Interviewer: What is the target, and where does the binder sit?

Designer: It is the response regulatory domain of a stage 0 sporulation protein A homolog from Clostridium acetobutylicum. The binder, a nanobody, is modelled against a patch of loops, a short stretch of strand and the domain's C-terminal end. Every structure and binding outcome here is a computational prediction, not a measurement.

Interviewer: The target sequence is: SVLIADDNKEFCNILNDYLLNQSDMIVVGIAKDGVEALKLIENKKPDLVVLDIIMPRLDGLGVLEKLNNKDAENLPRIIVLSAVGQDKITQRAITLGADYYVVKPFDMDVFTNRIREMF

The starting nanobody is: QVQLVESGGGLVQAGGSLRLSCTASGRTFSIGSMAWFRQAPGKERDRVSAIRLNNGLTWYHDSVKGRFTISRDNAKNTVYLQMNSLKPEDTAVYYCAASKRGLAREPDRYDYWGQGTQVTVSS

Numbering runs sequentially along each chain, with no antibody scheme. Substitutions are always in the nanobody, and the residues they contact are the target's.

Take R27Y with S30L, in CDR1. R27 hydrogen-bonds to the backbone of R116 and F119, and the S30 backbone to R77. Is this variant predicted to bind weaker or stronger than the start?

Designer: Weaker, most likely. No reliable pose emerges. Tyrosine may not replace arginine's hydrogen bonds, or leucine may be too bulky; the pair leaves that open.

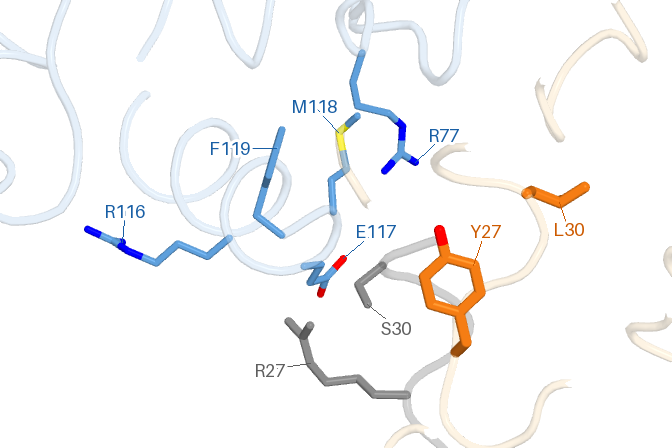
R27Y and S30L laid onto the earlier pose near target R77, R116 and F119, with old side chains gray, new ones orange and target residues blue. The close-ups each come from a single predicted structure, whose polar contacts are dashed; some don't hold up in repeat predictions, and the text doesn't count them.

Interviewer: N55 in CDR2 hydrogen-bonds to N68 and rests on G97, while R101 in CDR3 forms a salt bridge with D47. What are N55V and R101K expected to do to binding?

Designer: Likely diminish it, and the placement becomes uncertain. Valine's side chain cannot hydrogen-bond, and lysine keeps the charge with less reach. Either could matter.

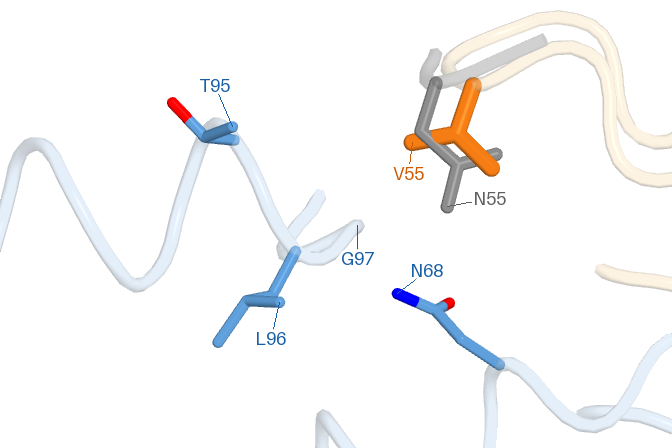
N55V near target N68, L96 and G97.

Interviewer: R27 holds the target's C-terminal backbone, L57 lies against A72, and A104 grazes E73 and N74. With R27Q, L57F and A104L, would the binder be expected to hold on more firmly?

Designer: No, less firmly, by prediction, with no dependable pose. Two larger hydrophobic side chains may crowd the target's loop, though R27 also loses its charge.

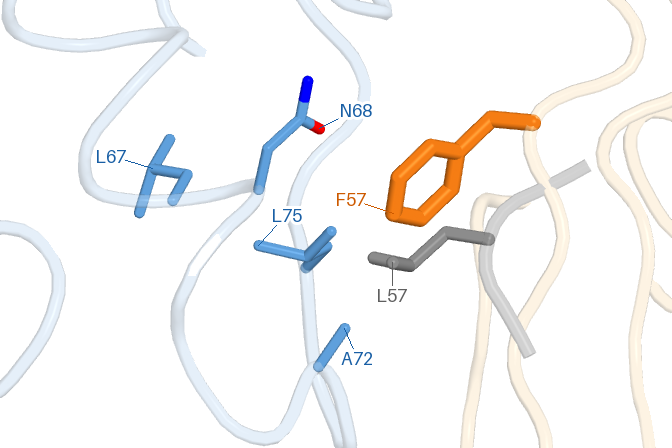
L57F near target N68, A72 and L75.

Interviewer: R101 pairs with D47, and G102 makes a backbone-to-backbone hydrogen bond with L75. How does R101Y with G102D compare in computed affinity?

Designer: It is predicted to fall short, and the model cannot place it confidently. The salt bridge cannot form, and aspartate may add unwelcome charge near the target's D99.

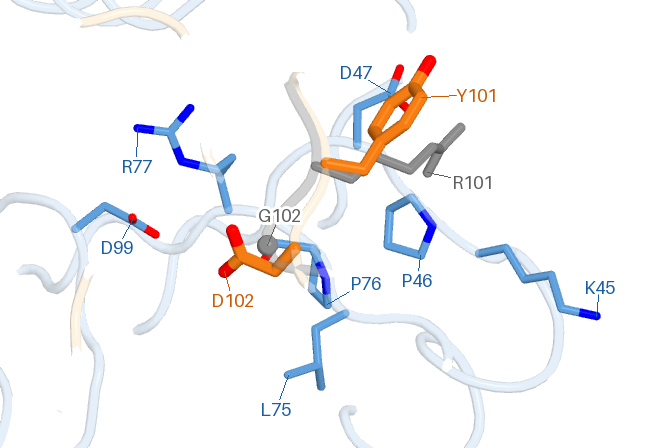
R101Y and G102D laid onto the earlier pose near target D47, L75 and D99.

Interviewer: Would R27D, F29D and R101I be expected to raise or lower binding? R27 bonds to R116 and F119, F29 brushes R77, E117 and M118, and R101 pairs with D47.

Designer: Raise it, most likely, so this becomes the best design so far. D27 has no lasting contact, D29 only skims R77, and I101 leans on D47, whose salt bridge passes to the binder's R109. Removing a little-used phenylalanine may help, but these contacts don't really explain the gain.

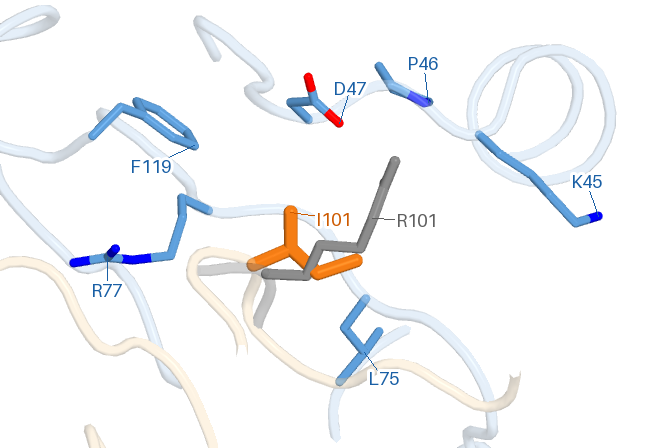
R101I near target P46, D47 and L75.

Interviewer: On that new design, S30 lightly touches R77, M118 and F119, and R109 pairs with D47. Are S30A and R109K harmful or helpful?

Designer: Very harmful, in the prediction, leaving no trustworthy pose. Both look conservative, but lysine may be too short to maintain the bridge, or the serine hydroxyl may matter more than its contacts suggest.

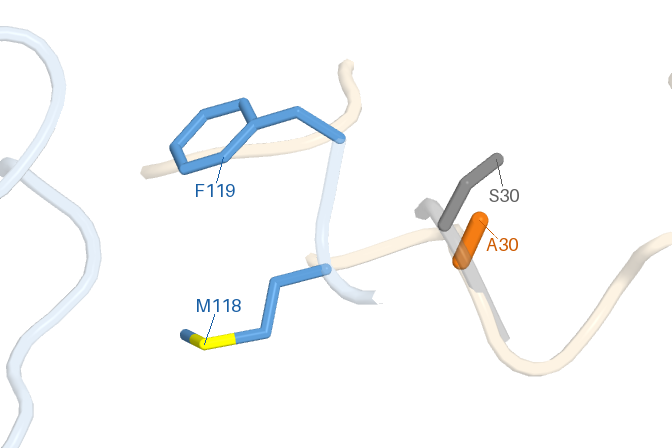
S30A laid onto the earlier pose near target M118 and F119.

Interviewer: Consider L57F, L103G and R105S. L57 grazes N68, A72 and L75. L103 lies against A72, N74 and L75, pairing backbones with L75. R105 has a salt bridge to E73 and backbone bonds to E73 and N74. Is the modelled binding weaker or stronger?

Designer: Much weaker, most likely, with no settled pose. CDR3 gives up both a hydrophobic side chain and a positive charge, which plausibly loosens its hold on that loop.

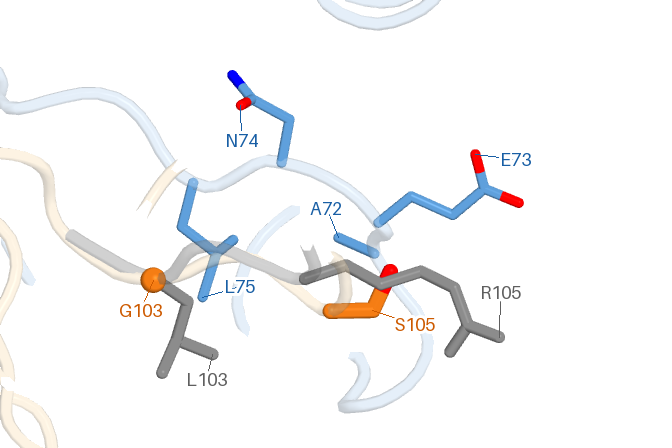
L103G and R105S near target A72, E73, N74 and L75.

Interviewer: What is L57F with R109I likely to do? L57 has those same light contacts, and R109 bridges to D47.

Designer: It is expected to diminish binding sharply; the pose is again uncertain. With isoleucine at both 101 and 109, neither can offer D47 a charge. L57F is also suspect, though it never appears alone.

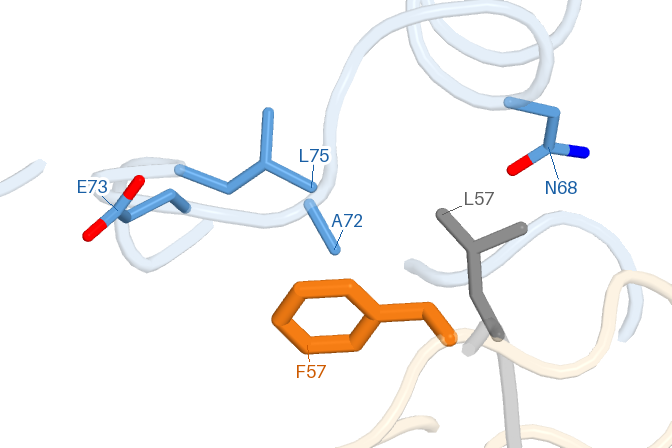
L57F near target N68, A72, E73 and L75.

Interviewer: D27 has no stable partner, while N54 rests on G97 and hydrogen-bonds to its backbone and to D99. Would D27R and N54S give a firmer predicted hold?

Designer: Yes, the model says firmer, and both carry forward. R27 regains the R116 backbone. S54 keeps the G97 bond and nestles against G97 and D99. The binder's D29, R52 and N55 gain bonds to R77, N68 and L96 respectively, although K100 loses its bond to R77 and L103 some packing. The smaller serine may let CDR2 settle better, but the restored arginine could equally be responsible.

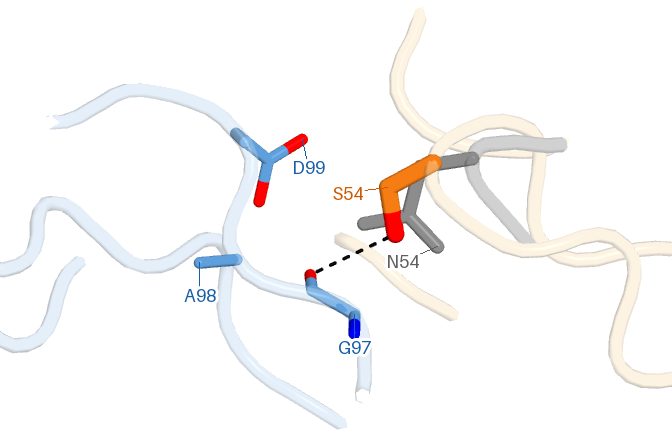
N54S near target G97, A98 and D99.

Interviewer: S30 and K100 both rest on F119, K100 also bonds to its backbone, and G102 pairs with L75. How does the variant with S30Y, K100R and G102V compare with the best design so far?

Designer: Its predicted affinity falls far short, without a credible pose. All three side chains grow, so crowding is a reasonable guess.

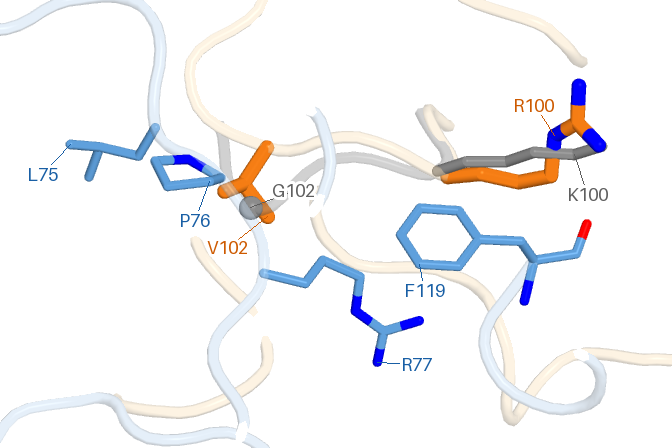
K100R and G102V laid onto the earlier pose near target L75, R77 and F119.

Interviewer: G102 has that backbone bond to L75, and R105 has a salt bridge to E73 and a backbone bond to N74. Is G102N with R105N predicted to raise or lower binding?

Designer: Lower it, most likely. Yet N102 keeps the L75 bond, packs along L75 to R77, and hydrogen-bonds to P76 and D99. N105 bonds to E73 and N74, without a salt bridge. The binder's K100 regains R77, while D29, S54 and N55 lose contacts. The new bonds apparently fail to offset the lost charge pair or the shifted fit.

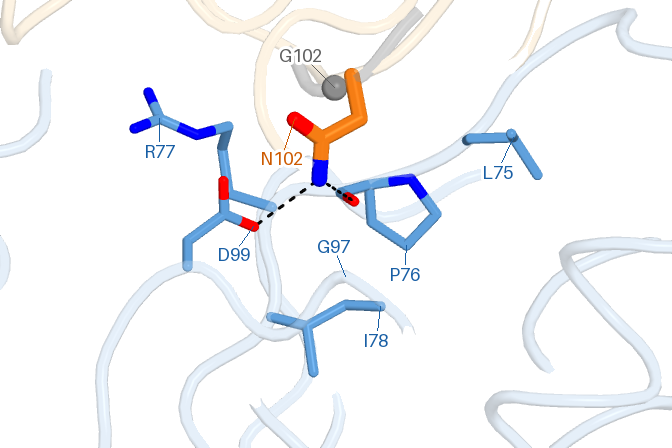
G102N near target L75, P76, R77 and D99.

Interviewer: G102 and L103 both pair with the L75 backbone, and L103 also packs against that residue. Are G102S and L103A harmful or helpful?

Designer: Predicted to be very harmful, with no reliable placement. Alanine offers L75 little hydrophobic surface, and serine may restrict a backbone shape that glycine allows.

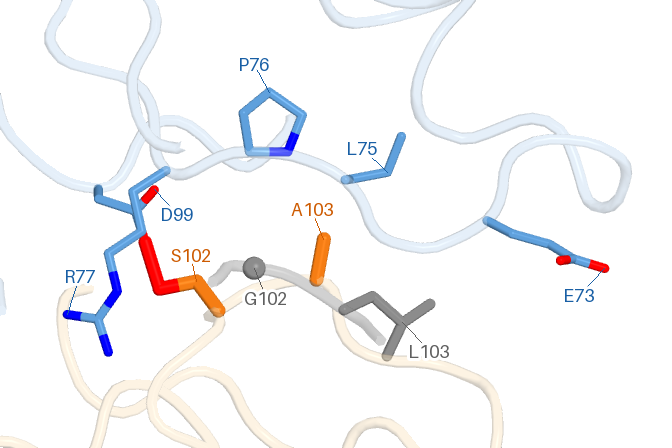
G102S and L103A near target L75, P76 and R77.

Interviewer: K100 holds F119, and R105 pairs with E73. Would K100Q with R105E be expected to bind weaker or stronger?

Designer: Far weaker, most likely, and no convincing pose remains. Glutamate would face the like-charged E73, while glutamine removes a positive charge beside the end of the target chain.

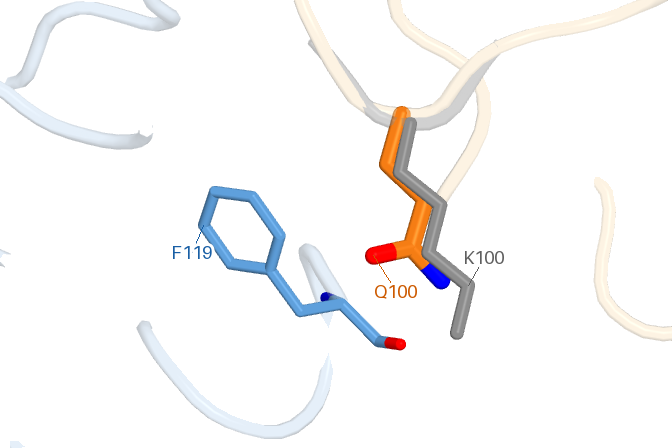
K100Q laid onto the earlier pose beside target F119.

Interviewer: I101 leans on D47, and L103 packs and pairs backbones with L75. What are I101R and L103F likely to do?

Designer: They are predicted to enhance binding, and both are kept. R101 takes the D47 salt bridge back from the binder's R109 and adds hydrogen bonds to N74 and the P46 backbone. F103 keeps the backbone bond and spans A72 and L75. Arginine seems to suit the polar partners and the ring the hydrophobic ones, though their contributions cannot be separated.

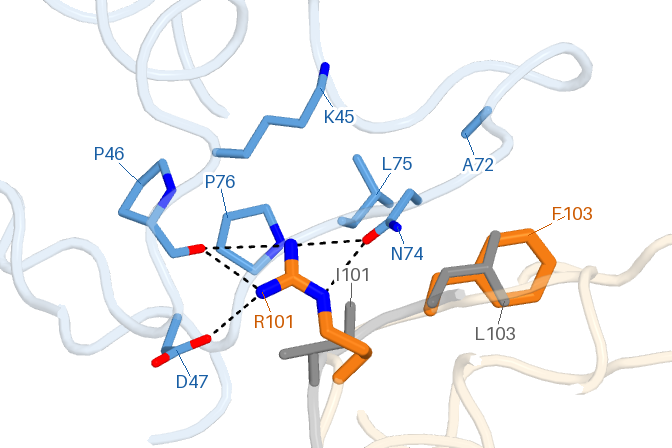
I101R and L103F near target P46, D47, A72, N74 and L75.

Interviewer: D29 bonds through its backbone to R77 but sits near the like-charged E117. R105 meets E73 through backbone, packing and charge. With D29G and R105L, would the modelled binder hold more firmly?

Designer: No, it is expected to hold less firmly. L105 keeps the backbone bond and packing but not the salt bridge. G29 loses the R77 bond, and the binder's K100 stops packing on F119. Those losses probably outweigh any relief from repulsion.

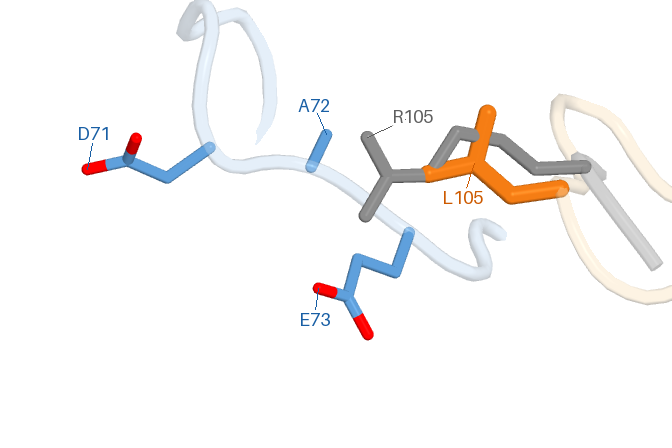
R105L near target D71, A72 and E73.

Interviewer: D29 still sits between R77 and E117, and R109 now only grazes N74. How does D29Y with R109Y compare?

Designer: It closely matches the best design so far in predicted affinity, and is not adopted. Y29 keeps the R77 backbone bond, Y109 packs and hydrogen-bonds with N74, and the binder's L57 reaches N69. R109 seems dispensable now that R101 serves D47.

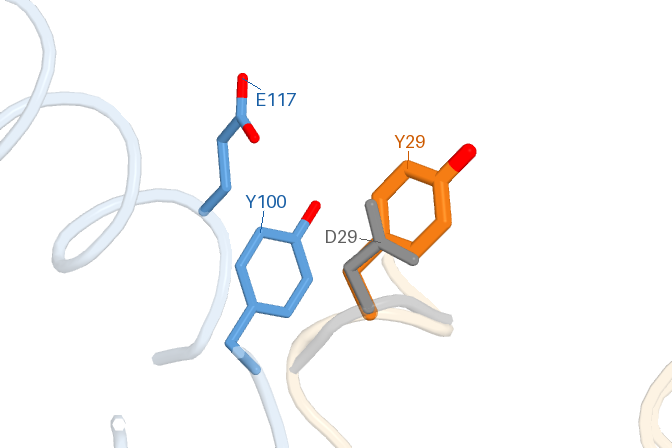
D29Y near the target's Y100 and E117.

Interviewer: I31 only brushes R77. N55 hydrogen-bonds to N68 and the T95 backbone, and rests on L96 and G97. Would I31V and N55S be expected to raise or lower binding?

Designer: Raise it, most likely, and both are retained. V31 still just skims R77, and S55 keeps only the N68 bond. However, the binder's R52 gains a bond to the L96 backbone, and L57 settles against N68 and N69. A smaller polar residue may make room for its neighbours, though I31V could contribute.

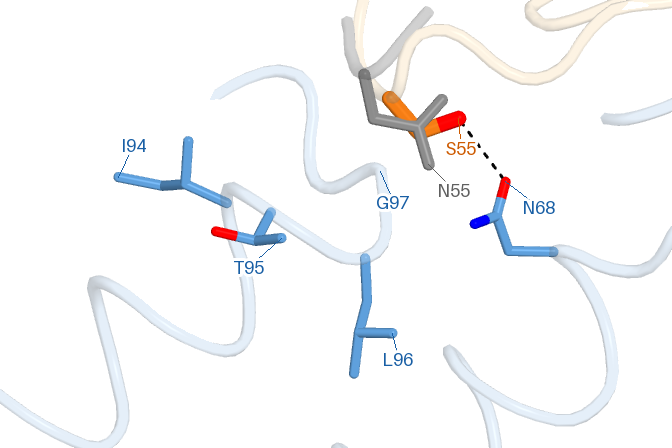
N55S near target N68, T95, L96 and G97.

Interviewer: Which design comes out best overall?

Designer: That last variant, predicted to bind far better than the start, with a confidently modelled interface. It carries F29D, I31V, N54S, N55S and L103F, with the arginines at 27 and 101 restored.

Its sequence is: QVQLVESGGGLVQAGGSLRLSCTASGRTDSVGSMAWFRQAPGKERDRVSAIRLSSGLTWYHDSVKGRFTISRDNAKNTVYLQMNSLKPEDTAVYYCAASKRGFAREPDRYDYWGQGTQVTVSS

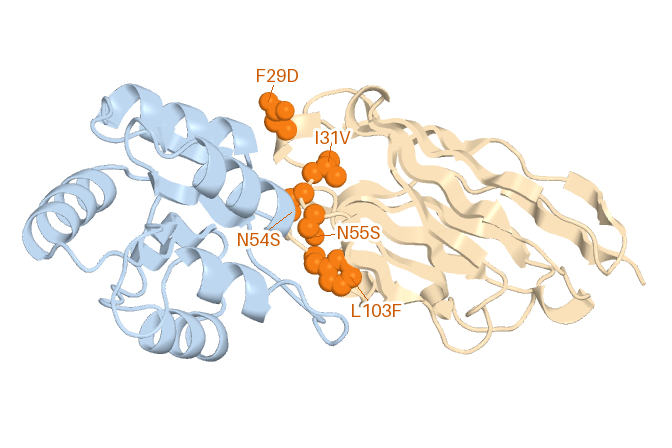
The final complex, with the target pale blue, the binder pale orange and side chains that differ from the start as orange spheres.

Interviewer: So what does this target want from a binder?

Designer: The predictions favor a CDR3 that pairs backbones with the target's L75 through G102 and a large hydrophobic residue at 103. Arginines flank that pair, R105 for the target's E73 and R101 for D47, although R109 can cover the latter.

In CDR2, they favor small polar residues at 54 and 55, facing the target's G97 and N68, with R52 bonding nearby. The binder's R27, S30 and K100 meet the target's C-terminal end, while position 29 contributes through its backbone and accepts aspartate or tyrosine.

They disfavor leaving D47 or E73 without an arginine, shrinking 103, putting phenylalanine at 57, or replacing S30, K100 or G102. Because every variant combines substitutions, these preferences remain inferences.